User: The target is the acetate operon repressor from Hyphomicrobiales.

Target sequence: MSTVDHRKRGRPRNFNPAKAGSIQALDRGLALLRLISEADGLTLTDLAQRSGLAPSTVHRLLFTLEAHRFAMHDEERGLWLIGVDAFKTGMTFLRNRRLAGMGREVMRQLMEQTGETINLGIEDNGEVVFISQIESHNTLRAFRPASARAA

Starting minibinder: MTKRERIRALVARLAEKLAEELGEPIEVVEYINEDGNLVYSFIDEDGKEQGTLEVEFSDPEARQ

Predicted structure:
Amino acid sequence: MSTVDHRKRGRPRNFNPAKAGSIQALDRGLALLRLISEADGLTLTDLAQRSGLAPSTVHRLLFTLEAHRFAMHDEERGLWLIGVDAFKTGMTFLRNRRLAGMGREVMRQLMEQTGETINLGIEDNGEVVFISQIESHNTLRAFRPASARAA
Amino acid sequence: MTKRERIRALVARLAEKLAEELGEPIEVVEYINEDGNLVYSFIDEDGKEQGTLEVEFSDPEARQ
């Protein structure tokens, strides 16, 4: 007797809120881009192994990324690398967050008026990412028990 | 002016620039972090931290 238990309140096996509305090809392409960025370049075989995707699938994704200059291929070394348009796109993050540019003059004045090292940071996932620093005139204090900064 | 008052005046200028850039008010929160450094956090009206300024004191006694 083949009884399918369709009356049981099934867990949403293929409906994960983190996956709702996602586009698989985009997810995979971004995952490859992340893998490339975390290494100093990777071969097609490396990318297939690390992503768990078939080499033909990886190659098609890389072809698209390369066509948009988000990835590039160093044919002599056989490595896939971050492309110039990924860099240019990411740089607009800083342009749209003008804090570093706005803050530079204030930080300089703070250092000159106080004699202290001034750090500027942004918050990212519960961490402070320091995006600018103006060091004090007293560099000898940096080698003693004066406060250390995150680099 | 005290050192703290000078620092606050300059920080307020940055907060004003940031508020103008974002088109919304910026709240400044002053605190001392676990390293003993003076921190100014810039908070937007949604409670999101837009940035921090940290003053690293070379002499612990200068924190006042």

Advisor: All structures and changes in binding described here are computed, and none is a measurement.

User: What does Leu10→Lys do in the binder's first helix?

Advisor: It gives a predicted loss, so the starting design remains the running best. Leu10 rests against the target's Gln109 and Leu110. Lysine keeps both contacts and adds a hydrogen bond to Gln113, but that probably does not repay the cost of putting a charge beside a hydrophobic patch.

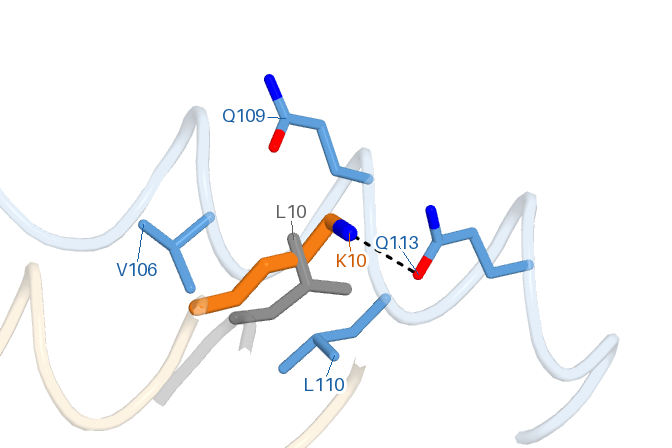
Leu10→Lys near the target's Gln109, Leu110 and Gln113, with the old side chain gray, the new one orange and target residues blue. These views use one predicted model apiece and draw its polar contacts as dashes; some don't hold up in repeat predictions, and the text doesn't count them.

User: How about Gly51→His in the third strand, with Phe57→Lys in the following loop?

Advisor: The pair is computed to be unfavorable and is dropped. Gly51 only grazes the target, whereas histidine presses against its Leu99, Leu120 and Ile122 and hydrogen-bonds to the Gly121 backbone. Lys57 touches the target's Glu116, as phenylalanine did. The binder shifts, however, and its Glu21 loses a salt bridge to the target's Arg98. The added bulk at 51 may displace it, though neither change is tested alone.

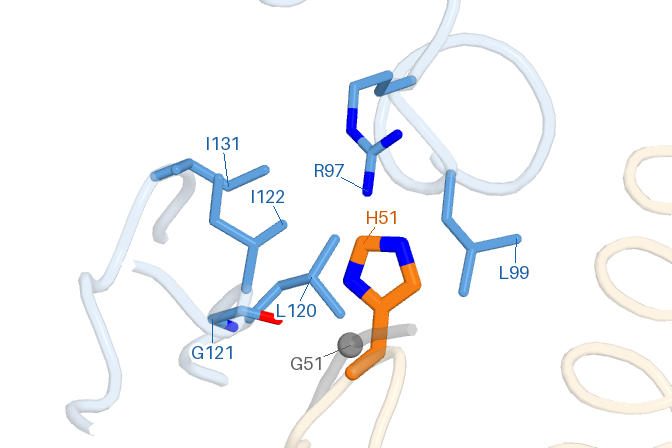
Gly51→His among the target's Leu99, Leu120, Gly121 and Ile122.

User: And Glu54→Gln with Ser58→Ala?

Advisor: This is a predicted gain, and the mutant becomes the running best. Strand residue 54 keeps its backbone pairing with the target's Asn119, trading a further hydrogen bond there for contact with Phe130. Ala58 loses serine's side-chain bond to the target's Glu116 but retains the backbone one, and the binder's Thr52 now meets the target's Val128. Better packing may outweigh the lost bonds, but the credit belongs to the pair.

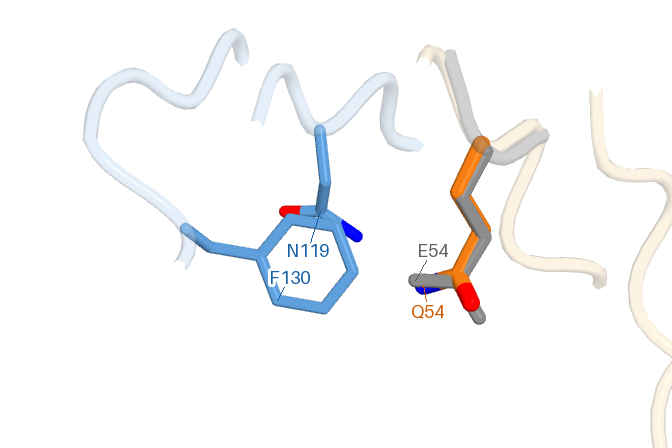
Glu54→Gln beside the target's Asn119 and Phe130.

User: What happens with Leu14→Val and Glu21→Arg in the helix?

Advisor: The predicted loss is large, and the running best stands. Leu14 had nestled against the target's Met102, Gly103 and Val106, while Glu21 paired with Arg98. The mutant cannot be placed reliably, so its contacts are unknown. Valine may be too short, and arginine may repel the target's arginine.

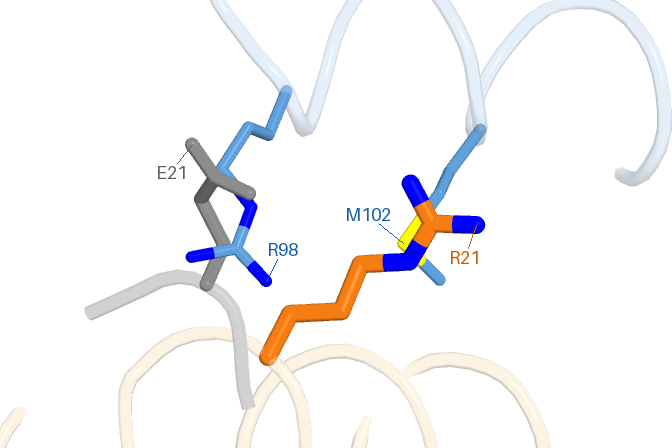
Glu21→Arg with the target's Arg98 and Met102.

User: What about Gln54→Arg?

Advisor: It is computed to be unfavorable, so Gln54 stays. Arginine makes the same backbone bond to the target's Asn119 and the same contact with Phe130. The contacts do not explain the difference, though a neutral side chain may suit this spot better.

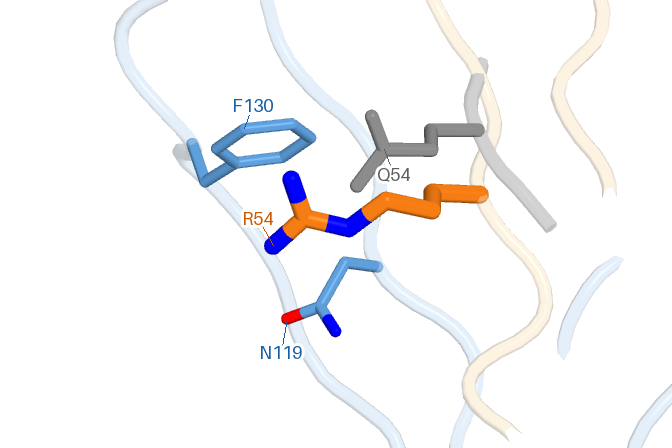
Gln54→Arg next to the target's Asn119 and Phe130.

User: What does Glu49→Asp do, in the loop before the third strand?

Advisor: Predicted binding is essentially unchanged, and the running best keeps Glu49. Both side chains lie against the target's Glu123. Aspartate is shorter but still puts a negative charge close to another one.

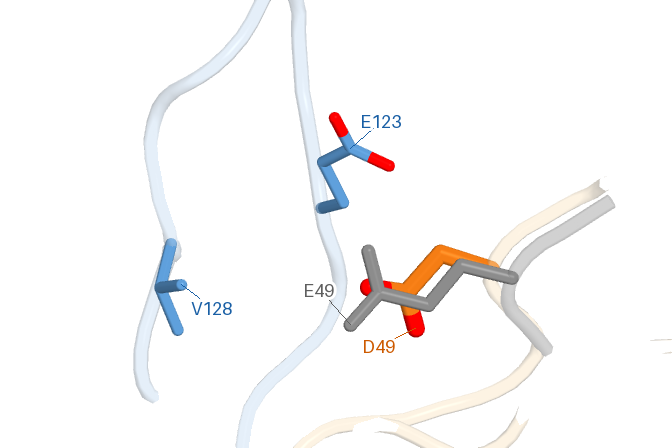
Glu49→Asp near the target's Glu123 and Val128.

User: How does Leu10→Met fare?

Advisor: A large predicted loss leaves Leu10 in place. Methionine keeps the contacts with the target's Gln109 and Leu110 and extends to Gln113, while the binder's Thr52 loses touch with the target's Val128. Methionine is uncharged, so charge cannot be the whole story here. Leucine's branched shape may fit better than either long, flexible chain, though the contacts hardly account for the size of the effect.

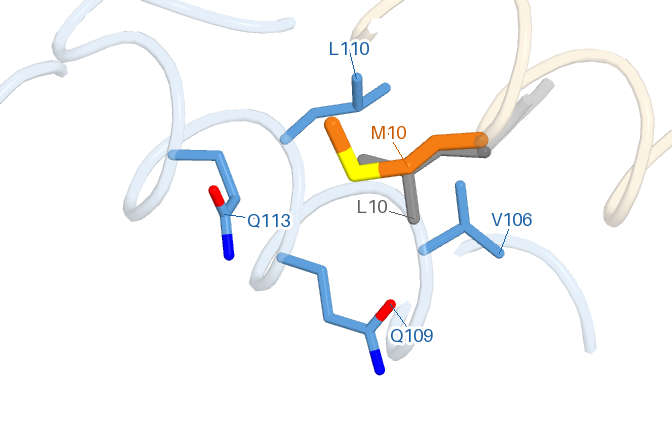
Leu10→Met beside the target's Val106, Gln109, Leu110 and Gln113.

User: What about Arg13→Lys, Glu49→Phe, Leu53→Val and Glu56→Arg together?

Advisor: The set is computed to be strongly unfavorable and is discarded. Leu53 reaches from the strand to the target's Leu110, Ile118 and Leu120, which valine only brushes. Arg56 keeps the backbone pairing with the target's Thr117 but loses glutamate's packing there and its bond to Asn119. Phe49 adds contact with the target's Val128, and Lys13 makes no lasting contact. Underfilling the hydrophobic patch is a plausible cause, but the four changes cannot be separated.

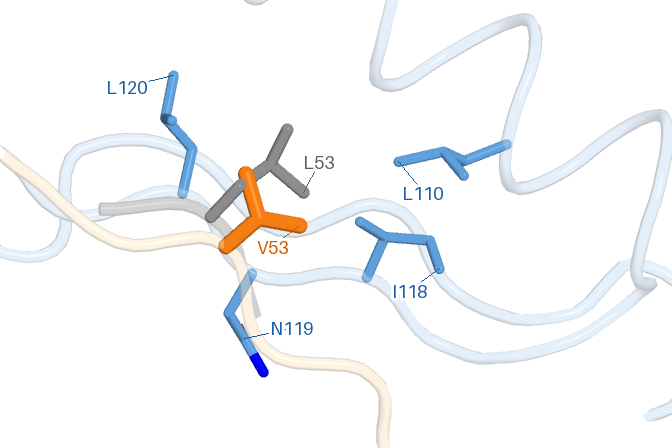
Leu53→Val facing the target's Leu110, Ile118 and Leu120.

User: And Leu14→Ser alone?

Advisor: That brings a large predicted loss, and Leu14 stays. Where leucine covered the target's Met102, Gly103 and Val106, serine scarcely reaches Met102 and Val106. The binder's Leu53 also loses the target's Ile118. A small polar residue probably leaves a gap that loosens the surrounding packing.

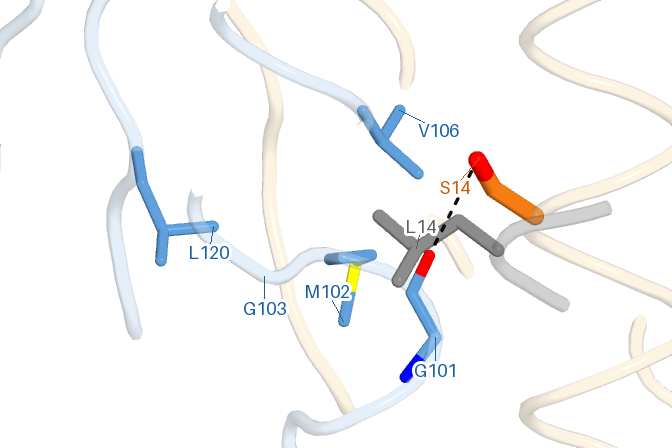
Leu14→Ser opposite the target's Met102, Gly103 and Val106.

User: What does Ala58→Lys do?

Advisor: It is computed to be about neutral, so Ala58 remains. Both residues bond to the target's Glu116 through their backbone. Lysine forms no salt bridge despite the nearby acid, which suggests the side chain matters little.

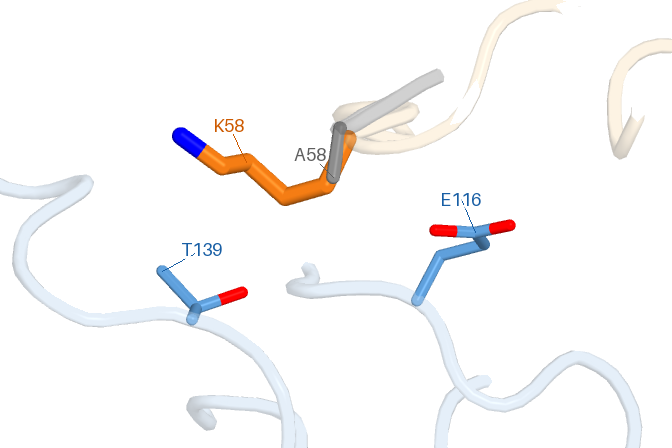
Ala58→Lys with the target's Glu116 and Thr139.

User: How about Glu49→Gln, Leu53→Phe, Glu56→Asp and Ala62→Val?

Advisor: Together they cause a large predicted loss, and none is kept. No dependable bound arrangement emerges to compare with the old one. Phenylalanine might crowd the space leucine filled against the target's Leu110, Ile118 and Leu120, and aspartate might fall short of Asn119, but both ideas are conjecture.

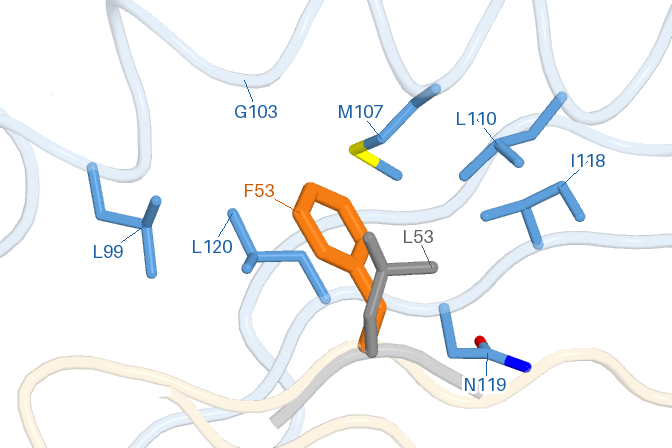
Leu53→Phe with the target's Leu110, Ile118 and Leu120.

User: What comes of Arg6→Ala, Leu18→Met, Glu56→Leu and Phe57→Gln?

Advisor: This mutant is computed to be highly unfavorable, leaving the running best as it is. Ala6 largely gives up arginine's contact with the target's Gln113, and Gln57 does likewise with Glu116. Leu56 still pairs with the target's Thr117 and touches Asn119, but its side chain cannot hydrogen-bond. Met18 sits more firmly on the target's Leu99, apparently too little to offset these losses.

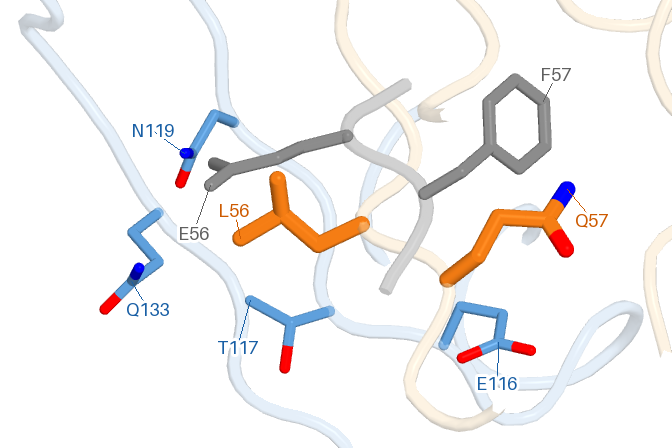
Glu56→Leu and Phe57→Gln near the target's Glu116, Thr117 and Asn119.

User: And Glu49→Asn?

Advisor: It yields a predicted gain, and Asn49 joins Gln54 and Ala58 in the running best. The contact is still with the target's Glu123. Since the similarly sized aspartate made no difference, the benefit likely comes from removing charge repulsion rather than shortening the side chain.

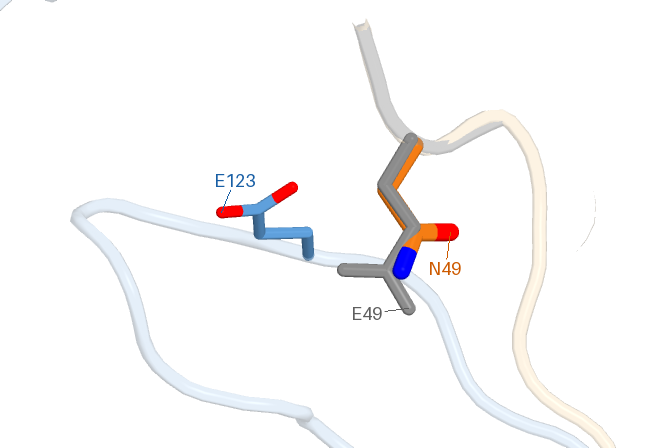
Glu49→Asn beside the target's Glu123, with the old binder laid onto the new pose.

User: What about Arg6→Lys, Leu10→Ile, Leu53→Ile and Gln54→Glu?

Advisor: The result is a large predicted loss, so all four are dropped. Ile53 holds the target's Leu110 but loses Ile118 and Leu120, perhaps because it branches closer to the backbone than leucine. Ile10 adds contact with the target's Gln113, which Lys6 only skims, as arginine did. Glu54 regains its extra bond to the target's Asn119 and keeps Phe130. The thinner packing at 53 is a suspect, though it is not isolated.

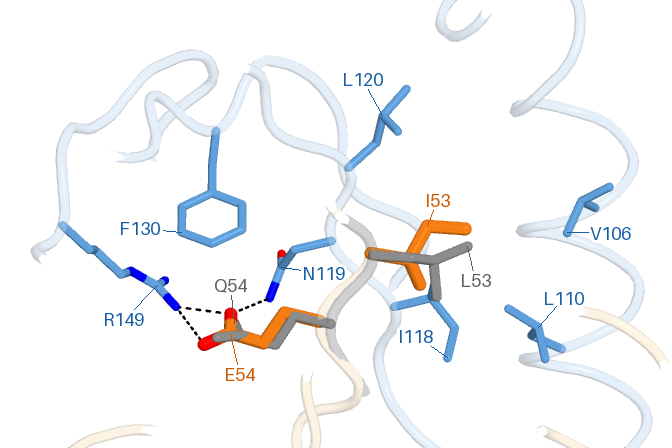
Gln54→Glu and Leu53→Ile by the target's Leu110, Ile118, Asn119, Leu120 and Phe130.

User: How does Glu21→Asp compare?

Advisor: There is no appreciable predicted change, and Glu21 is retained. Aspartate preserves the salt bridge to the target's Arg98 and the contact with Met102, so either acid seems long enough.

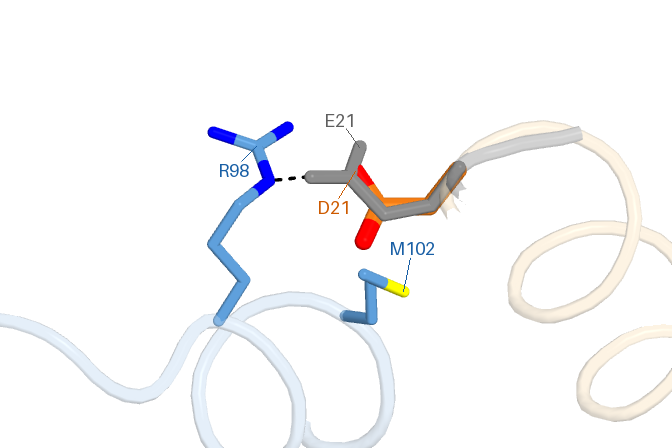
Glu21→Asp facing the target's Arg98 and Met102.

User: And Leu14→Phe with Phe57→Tyr?

Advisor: The pair is computed to be roughly neutral and is not carried forward. Phe14 keeps leucine's contacts and also reaches the target's Leu99 and Leu120, while Tyr57 still lies on Glu116. Meanwhile the binder's Leu53 exchanges the target's Leu110 and Ile118 for Met107. The extra packing in one place may be canceled by disruption next door.

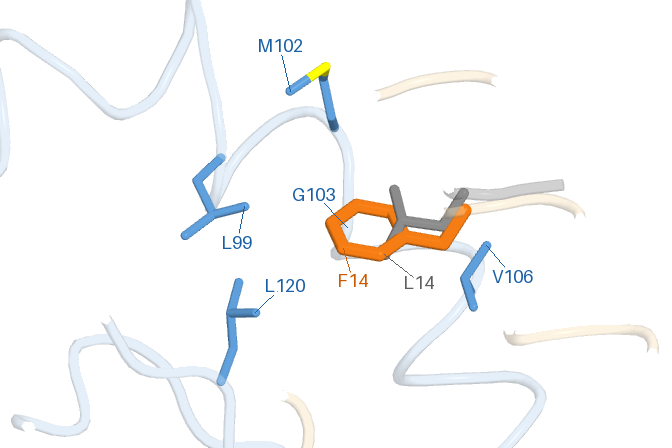
Leu14→Phe among the target's Leu99, Met102, Gly103, Val106 and Leu120.

User: What do Val11→Ala and Leu53→Asn do?

Advisor: They produce a large predicted loss, and the running best holds. How this mutant would sit on the target is uncertain. Asparagine would bring a polar amide to the target's hydrophobic Leu110, Ile118 and Leu120. Val11 had no consistent target contact, but shrinking it could affect the binder's own fold.

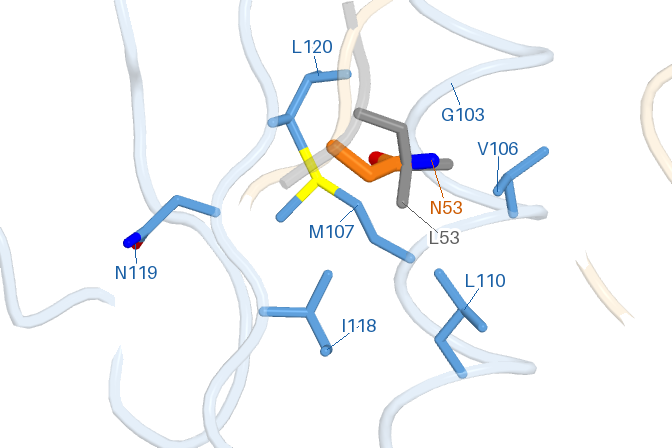
Leu53→Asn with the target's Leu110, Ile118 and Leu120.

User: What about Arg13→Lys, Leu18→Ile, Thr52→Ile and Gln64→Asn?

Advisor: The combination is computed to be favorable and becomes the running best. Ile52 keeps threonine's backbone pairing with the target's Gly121 and its contact with Val128, and adds Glu123. Lys13 gives up arginine's hydrogen bond to the target's Gln109, Ile18 keeps Leu99 but loses Met102, and residue 64 stays clear of the interface. Broader packing at 52 is a plausible source of the gain, but no mutant tests it alone.

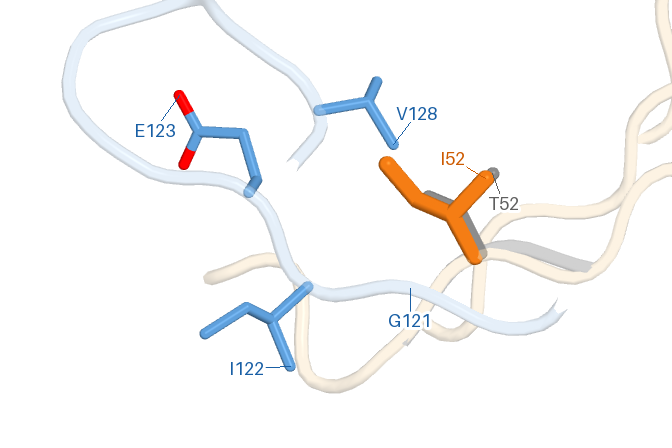
Thr52→Ile beside the target's Gly121, Glu123 and Val128.

User: Which design is best overall?

Advisor: That last mutant, with a large predicted gain over the start and a confidently modelled interface. It carries Arg13→Lys, Leu18→Ile, Glu49→Asn, Thr52→Ile, Glu54→Gln, Ser58→Ala and Gln64→Asn.

Final sequence: MTKRERIRALVAKLAEKIAEELGEPIEVVEYINEDGNLVYSFIDEDGKNQGILQVEFADPEARN

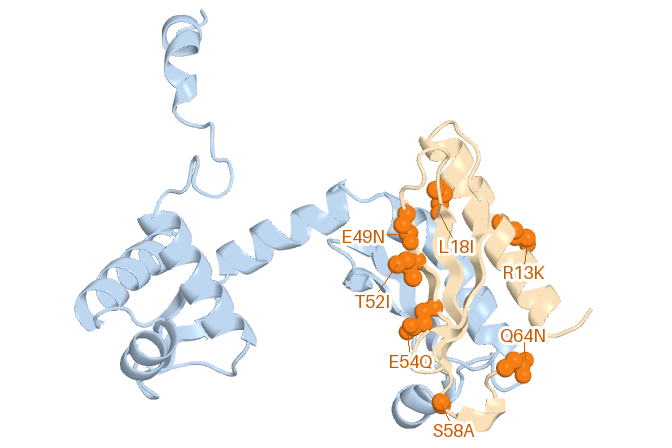
The final complex, with the target pale blue, the binder pale orange and side chains that differ from the start as orange spheres.

User: What does this target want from a binder?

Advisor: The predictions favor a helix and a strand sharing one hydrophobic surface. On the helix, binder residues 7, 10, 14 and 18 cover the target from Thr114 to Leu99. Leucine is preferred to lysine or methionine at 10. Position 14 needs a sizable hydrophobe, with phenylalanine tolerated alongside Tyr57. Either acid at 21 pairs with the target's Arg98.

On the strand, the backbones of binder residues 52, 54 and 56 pair with the target's Gly121, Asn119 and Thr117. Leucine looks best at 53, since every mutant replacing it shows a large predicted loss, although always with other changes present. The favored design has isoleucine at 52, glutamine at 54 and glutamate at 56, with neutral asparagine at 49. Position 58 seems tolerant.

The predictions argue against a small polar residue at 14, arginine at 54, an acid facing the target's Glu123, and extra contacts that come at the expense of the packing around the binder's Leu10, Leu14 and Leu53.